# Mutating a nanobody against a Thermosipho ParB/Sulfiredoxin domain-containing protein

The starting design is a 124-residue nanobody that meets its target, a ParB/Sulfiredoxin domain-containing protein from Thermosipho, with all three CDR loops and part of its framework. Every structure and effect here is computed by prediction, and no binding was measured.

Target: MPSQLYISKEKLKNVMRLIKYKGLNNLEPIPIKKINNIIFYTDGHTRAFALWKLGFKKIKVEWETEELDWELYLICIDWCKNKNISNISHLKIISHSQYKKWWIKKCEDMHKLLYPSPR

Starting nanobody: QVQLVESGGGMVQPGGSLRLSCAASGFTFSTYVMSWVRRAPGKGPEWVSTIAVRGNYTSYADSVKGRFTISRDNAKNTLYLQMNSLKPEDTALYYCTARTLIRGAPRYRARRYWGQGTQVTVSS

Here is the predicted structure of the unmutated complex.
């Protein structure tokens, strides 16, 4: 299950180039977490998408070891569900400019809602 | 010493109500996002509800929407969960948990504290 809505075209290009130079055997496992009976990516969406585009049916995963903001991830998962995104192949490739406007900004706005500055 | 102490659990019949409280000490409560998490017998943890530091945003698991209300009183360092229209499926150990961010994007790392839980049992 993804925890983001989009793939940046520029980030995908960079990951594809890295796979070419370093090969598949040096790729780190993609971190996952299980909450509320949902297994989801905590990072590595661009790598997972790249591997799927290259035709791989299975990917190496590992359990997330850091204490992350799980409530924020659950909100992100709800956003994915509302757009019918349930696996890595459903993510749309957009320009990096759109990725910042539509994804990065969306995450920042939710973070400010959870942790508003005192002003 | 950081403490989160839940109270207000008990036995109640289906359709009944309970109000859980979580008293916080040993940290700056008003800077922590608060959640209720429950664990039913033989099941993993379920995030039930979350409330932002100022109480301006709340979220709920689909299983409790419309029945449960999360609130906080930052002056009293206390988190609440009002549980109405209780069902047997709501039977669980209910934990209060607090978190604040240590590191922002791209991976939001948090400091987290847990309470010991209070038991809620819904049976006829």
């Amino acid at each position: 299950m993804p925890s983001q809505l989009y793939i940046s075209k520029e980030k995908l290009k960079n990951v594809m180039r890295l796979i070419k130079y370093k090969g598949l055997n040096n790729l780190e496992p993609i971190p996952i977490k299980k909450i509320n009976n949902i297994i989801f990516y905590t990072d590595g969406h661009t790598r997972a998408f790249a591997l799927w585009k290259l035709g791989f049916k299975k990917i190496k995963v590992e359990w997330e070891t850091e204490e992350l903001d799980w409530e924020l991830y659950l909100i992100c998962i709800d956003w994915c569900k509302n757009k019918n995104i349930s696996n890595i192949s459903h993510l749309k490739i957009i320009s990096h400019s759109q990725y910042k406007k539509w994804w990065i900004k969306k995450c920042e706005d939710m973070h400010k809602l959870l942790y508003p500055s005192p002003r | 010493q950081v403490q989160l102490v839940e109270s207000g659990g008990g036995m109640v019949q289906p359709g009944g109500s309970l109000r859980l409280s979580c008293a916080a000490s040993g940290f700056t409560f008003s800077t922590y996002v608060m959640s209720w998490v429950r664990r039913a017998p033989g099941k993993g943890p379920e995030w039930v509800s979350t409330i932002a530091v100022r109480g301006n945003y709340t979220s709920y698991a689909d299983s409790v929407k419309g029945r449960f209300t999360i609130s906080r009183d930052n002056a009293k360092n206390t988190l609440y969960l009002q549980m109405n229209s209780l069902k047997p499926e709501d039977t669980a150990l209910y934990y209060c948990t607090a978190r604040t961010l240590i590191r922002g994007a791209p991976r939001y790392r948090a400091r987290r504290y847990w309470g010991q839980g209070t038991q809620v049992t819904v049976s006829s």

Numbering is sequential along each chain, with no antibody scheme. CDR3 pairs its backbone with the target's Glu67 and Asp69 and sets arginines against the surrounding acidic side chains. CDR1 and CDR2 cover a hydrophobic patch around the target's Leu114, Tyr115 and Pro116, and all three loops converge on its Glu71.

## Round 1: histidine in place of Arg112

The binder's Arg112, in CDR3, forms salt bridges with the target's Glu67 and Glu71. Relative to the start, histidine sharply lowers predicted affinity. The variant cannot be placed reliably, probably because a short, mostly neutral ring cannot bridge those carboxylates.

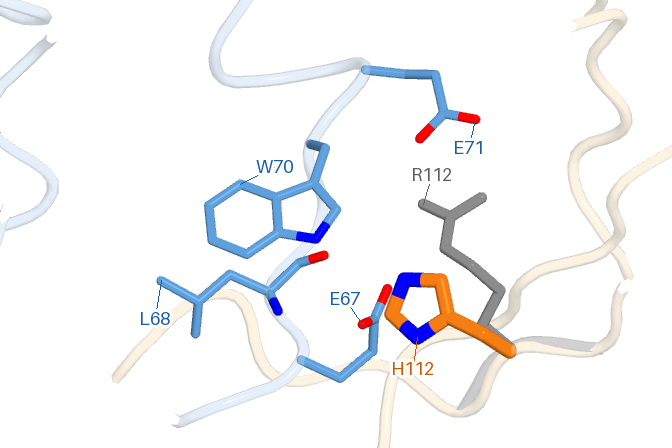
Histidine (orange) in place of Arg112 (gray), overlaid on the earlier pose, with the target's Glu67 and Glu71 in blue. In every panel, a dashed line is a polar contact in that particular model; the text follows the consensus of the predictions, so the two can differ.

## Round 2: valine in place of Tyr57

Tyr57 in CDR2 lies against the target's Ile75, Met110, Leu113 and Leu114. The prediction flags valine as a loss of affinity. Its binding geometry is uncertain, but valine is presumably too small to cover this helical surface.

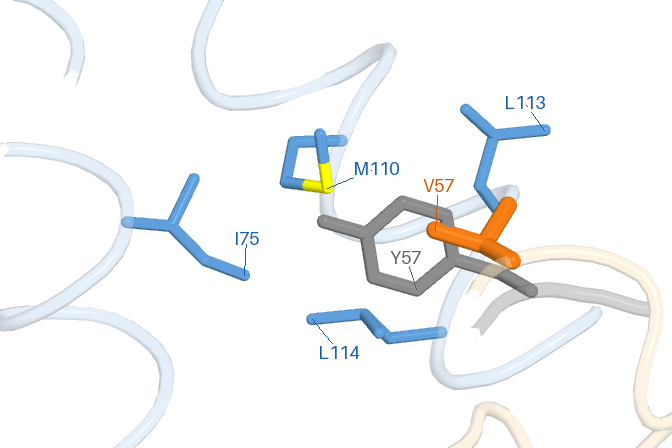
Valine in place of Tyr57, with the target's Ile75, Met110, Leu113 and Leu114.

## Round 3: histidine in place of Ala52

Ala52 in CDR2 rests on the target's Leu114. With histidine, the binder is expected to bind far less avidly. No dependable pose emerges; the likely trouble is a ring forced into space suited to a methyl group.

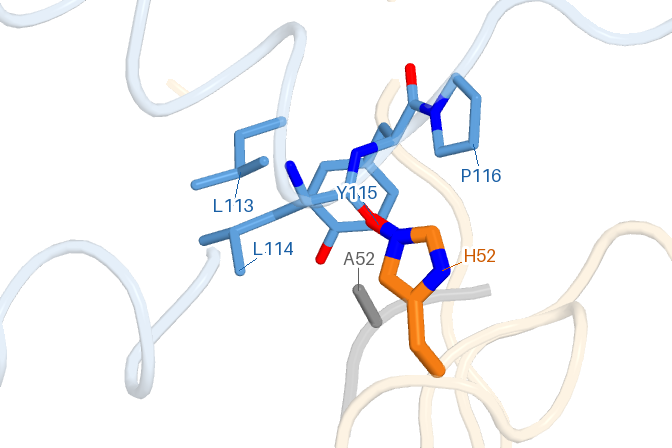
Histidine in place of Ala52, beside the target's Leu113 through Pro116.

## Round 4: aspartate in place of Tyr57

The binder's Tyr57 still covers the target's Ile75, Met110, Leu113 and Leu114. Once aspartate replaces it, the modelled grip is far looser than that of the start. The complex is poorly defined, though putting a charge against hydrophobic residues plausibly adds to the cost of losing the ring.

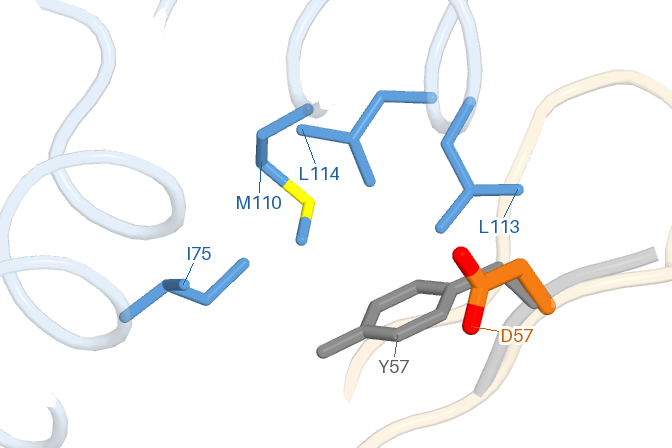
Aspartate in place of Tyr57, overlaid on the earlier pose, with the target's Ile75, Met110, Leu113 and Leu114.

## Round 5: leucine in place of Val53

Val53 in CDR2 makes a backbone hydrogen bond with the target's Leu114 and touches its Tyr115 and Pro116. Leucine compromises the predicted affinity. Without a trustworthy pose, the contacts offer no explanation.

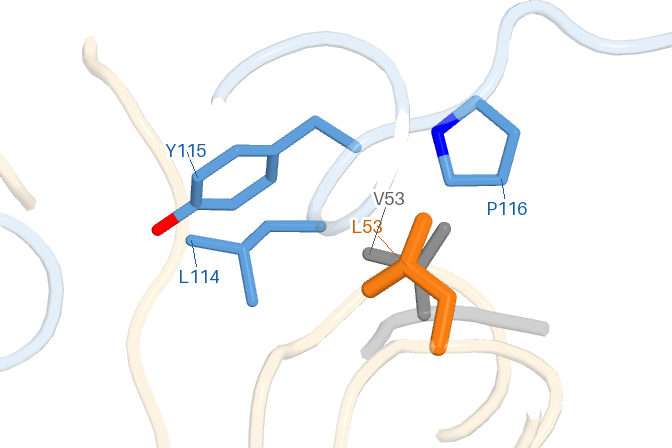
Leucine in place of Val53, with the target's Leu114, Tyr115 and Pro116.

## Round 6: valine in place of Ala110

Ala110 in CDR3 pairs its backbone with the target's Glu67. Against the start, valine raises predicted affinity, giving a new best design so far. It keeps the hydrogen bond and packs against the target's Glu67, Leu68 and Asp69. Added surface probably helps, as may the preference of a beta-branched residue for an extended backbone.

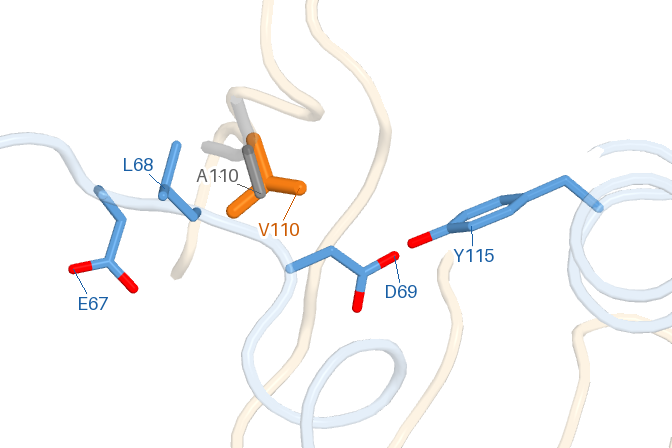
Valine in place of Ala110, along the target's Glu67, Leu68 and Asp69.

## Round 7: phenylalanine in place of Val53

The binder's Val53 remains bonded to the target's Leu114 backbone, beside Tyr115 and Pro116. The prediction flags phenylalanine as a gain in affinity, and it is carried forward. It retains those contacts and adds packing on Leu114, although the binder's Trp47 loses some contacts elsewhere. A flat ring may suit this surface; since leucine fares worse than valine, size alone is no explanation.

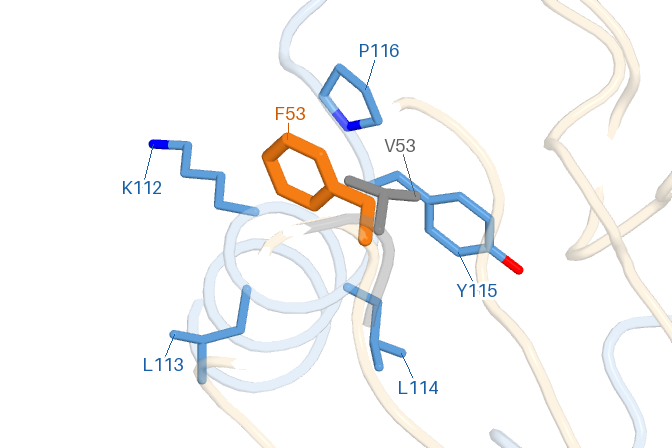
Phenylalanine in place of Val53, beside the target's Lys112 through Pro116.

## Round 8: isoleucine in place of Thr100, lysine in place of Arg112

In CDR3, Thr100 grazes the target's Tyr115, while Arg112 bridges the target's Glu67 and Glu71 and bonds to its Leu68 backbone. With both mutations, the binder is expected to bind less avidly than the best design so far. Isoleucine stays peripheral, and lysine keeps only the Glu71 bridge. Although other binder arginines gain bridges to the target's Glu66, losing the broad guanidinium group is the likelier cause, with neither mutation tested alone.

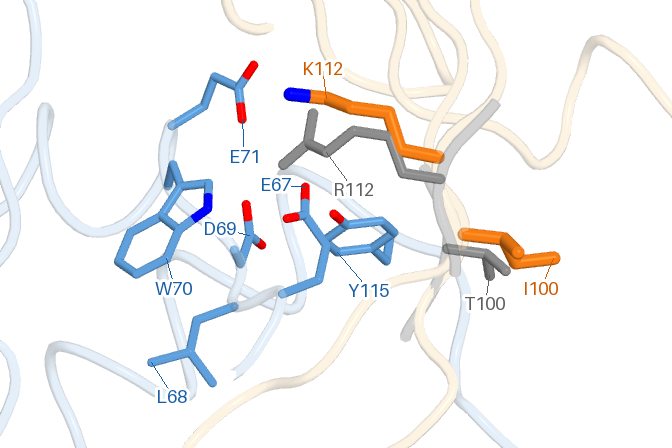
Isoleucine in place of Thr100 and lysine in place of Arg112, with the target's Glu67 through Glu71 and Tyr115.

## Round 9: histidine in place of Thr97

Thr97, at the base of CDR3, only brushes the target's Glu71. Once histidine is in, the modelled grip is much looser. Histidine finds no stable partner on the target, and the binder's Trp47 loses hold of the target's Asn36 and Leu74. The extra bulk may disturb the nanobody's own packing.

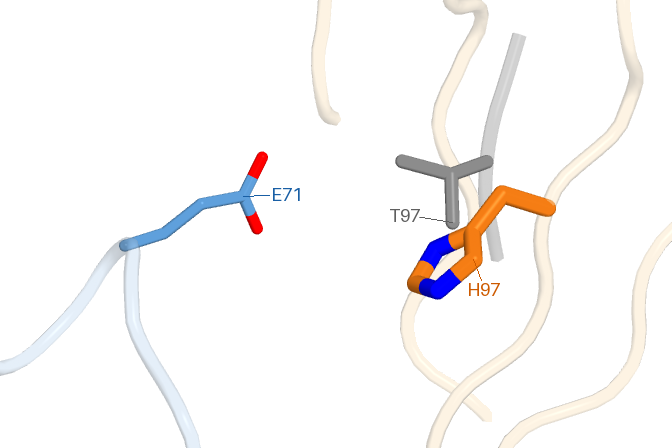
Histidine in place of Thr97, with the target's Glu71.

## Round 10: asparagine in place of Arg99

Arg99 in CDR3 forms salt bridges with the target's Asp69 and Glu71 and a hydrogen bond with its Tyr115. Asparagine gives an improved predicted affinity and is kept. It hydrogen-bonds to Glu71 and leans on Tyr115. The contacts alone do not explain the gain; perhaps a compact, neutral residue is easier to bury here.

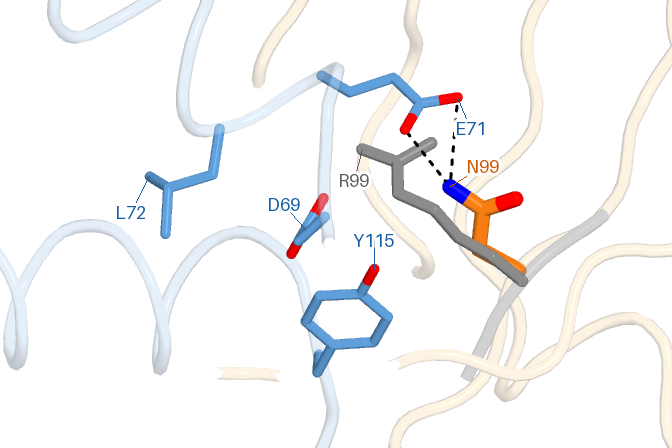
Asparagine in place of Arg99, with the target's Asp69, Glu71 and Tyr115.

## Round 11: alanine in place of Phe53, proline in place of Leu101

The binder's Phe53 now covers the target's Leu113 through Pro116, and Leu101 in CDR3 touches the target's His111 and Tyr115. Relative to the best design so far, the pair raises predicted affinity, and both are kept. Alanine retains only the backbone bond, proline preserves leucine's contacts, and the binder's Arg54 settles against the target's Pro116. Proline may stiffen CDR3 usefully, but neither mutation can be credited separately.

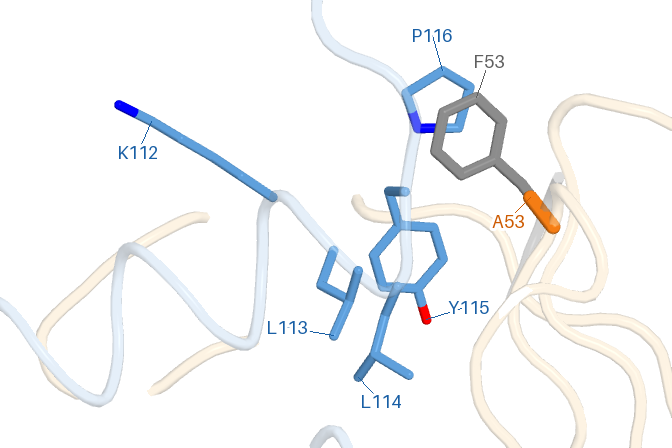
Alanine in place of Phe53, beside the target's Lys112 through Pro116.

## Round 12: valine in place of Ala53, proline in place of Asn99

The binder's Ala53 and Asn99 hydrogen-bond to the target's Leu114 and Glu71, respectively. The prediction indicates little change in affinity, and the pair is not kept. Valine adds contact with the target's Pro116, while proline touches Glu71 without a hydrogen bond. Gains and losses may cancel.

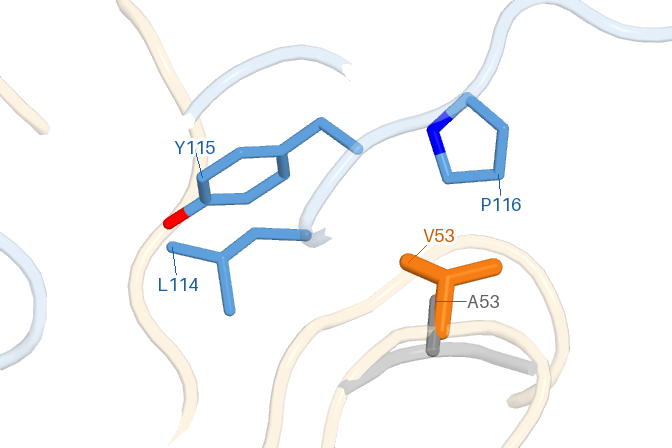
Valine in place of Ala53, with the target's Leu114, Tyr115 and Pro116.

## Round 13: asparagine in place of Thr50, histidine in place of Arg109

Thr50 in CDR2 sits against the target's Glu71, and Arg109 in CDR3 forms a salt bridge with the target's Glu66. With these mutations, the binder is expected to bind far less avidly. It adopts a different pose, in which asparagine has no lasting contact and histidine just reaches the target's His111. Either loss, or both, could be responsible.

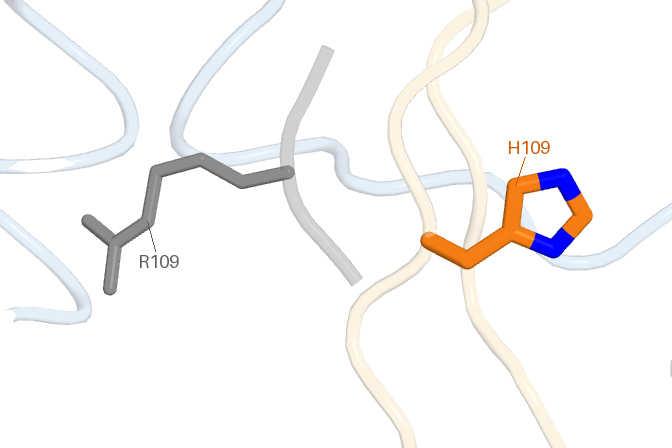
Histidine in place of Arg109, with the earlier binder overlaid on the new pose and no target residue near enough to draw.

## Round 14: serine in place of Arg54

Arg54 in CDR2 rests against the target's Pro116. Once serine replaces it, the modelled grip is about as tight as before, and the mutation is not retained. Serine makes no consistent contact, suggesting that this side chain contributes little.

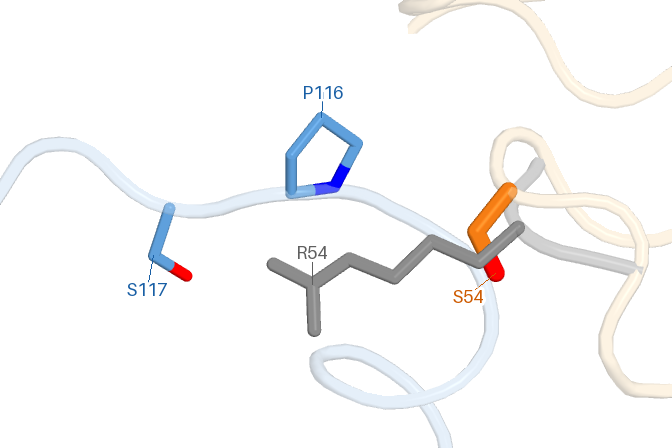
Serine in place of Arg54, with the target's Pro116 and Ser117.

## Round 15: glycine in place of Ser59

Ser59 in CDR2 skims the target's Ile75. Glycine leaves the predicted affinity essentially conserved and is not adopted. The glancing contact disappears, apparently at little cost.

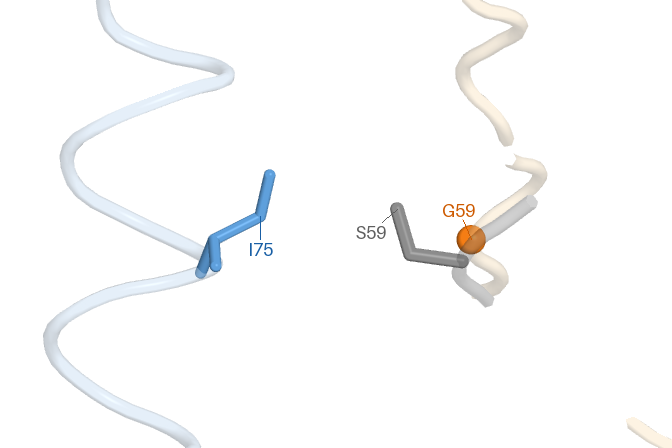
Glycine in place of Ser59, with the target's Ile75.

## The final design and what the target wants

The overall best is the round 11 design, predicted to bind far better than the start. It carries alanine in place of Val53, asparagine in place of Arg99, proline in place of Leu101 and valine in place of Ala110.

Final nanobody: QVQLVESGGGMVQPGGSLRLSCAASGFTFSTYVMSWVRRAPGKGPEWVSTIAARGNYTSYADSVKGRFTISRDNAKNTLYLQMNSLKPEDTALYYCTANTPIRGAPRYRVRRYWGQGTQVTVSS

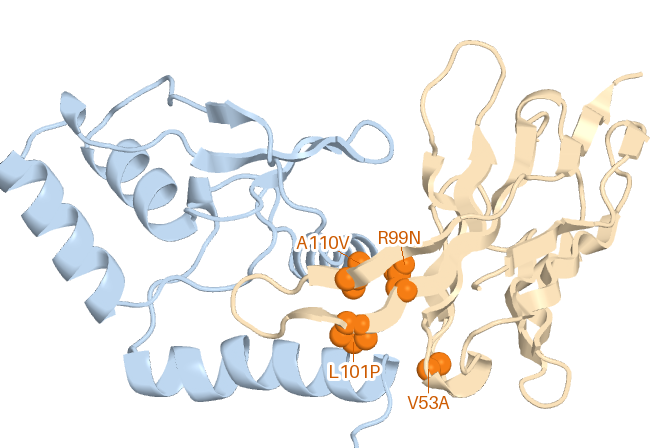
The final complex, with the target pale blue, the binder pale orange and the side chains that differ from the start as orange spheres.

Along the target's acidic loop, the predictions favor backbone pairing through the binder's Tyr108 and Val110, with valine preferred to alanine. Binder arginines at 103, 107, 109 and 112 supply the salt bridges, and Arg112 has the most direct support. Positive charge is not preferred everywhere: at binder position 99, facing the target's Glu71, asparagine does better than arginine.

On the hydrophobic patch, the predictions favor a large aromatic residue at binder position 57 and a small one at 52. Position 53 keeps its backbone bond to the target's Leu114 with several side chains, and alanine there does well together with proline at 101. Binder positions 54 and 59 appear tolerant.

The predictions disfavor histidine at binder positions 52, 97 and 112, a small or acidic residue at 57, leucine at 53, and the paired replacements tried at 50 and 109 or at 100 and 112.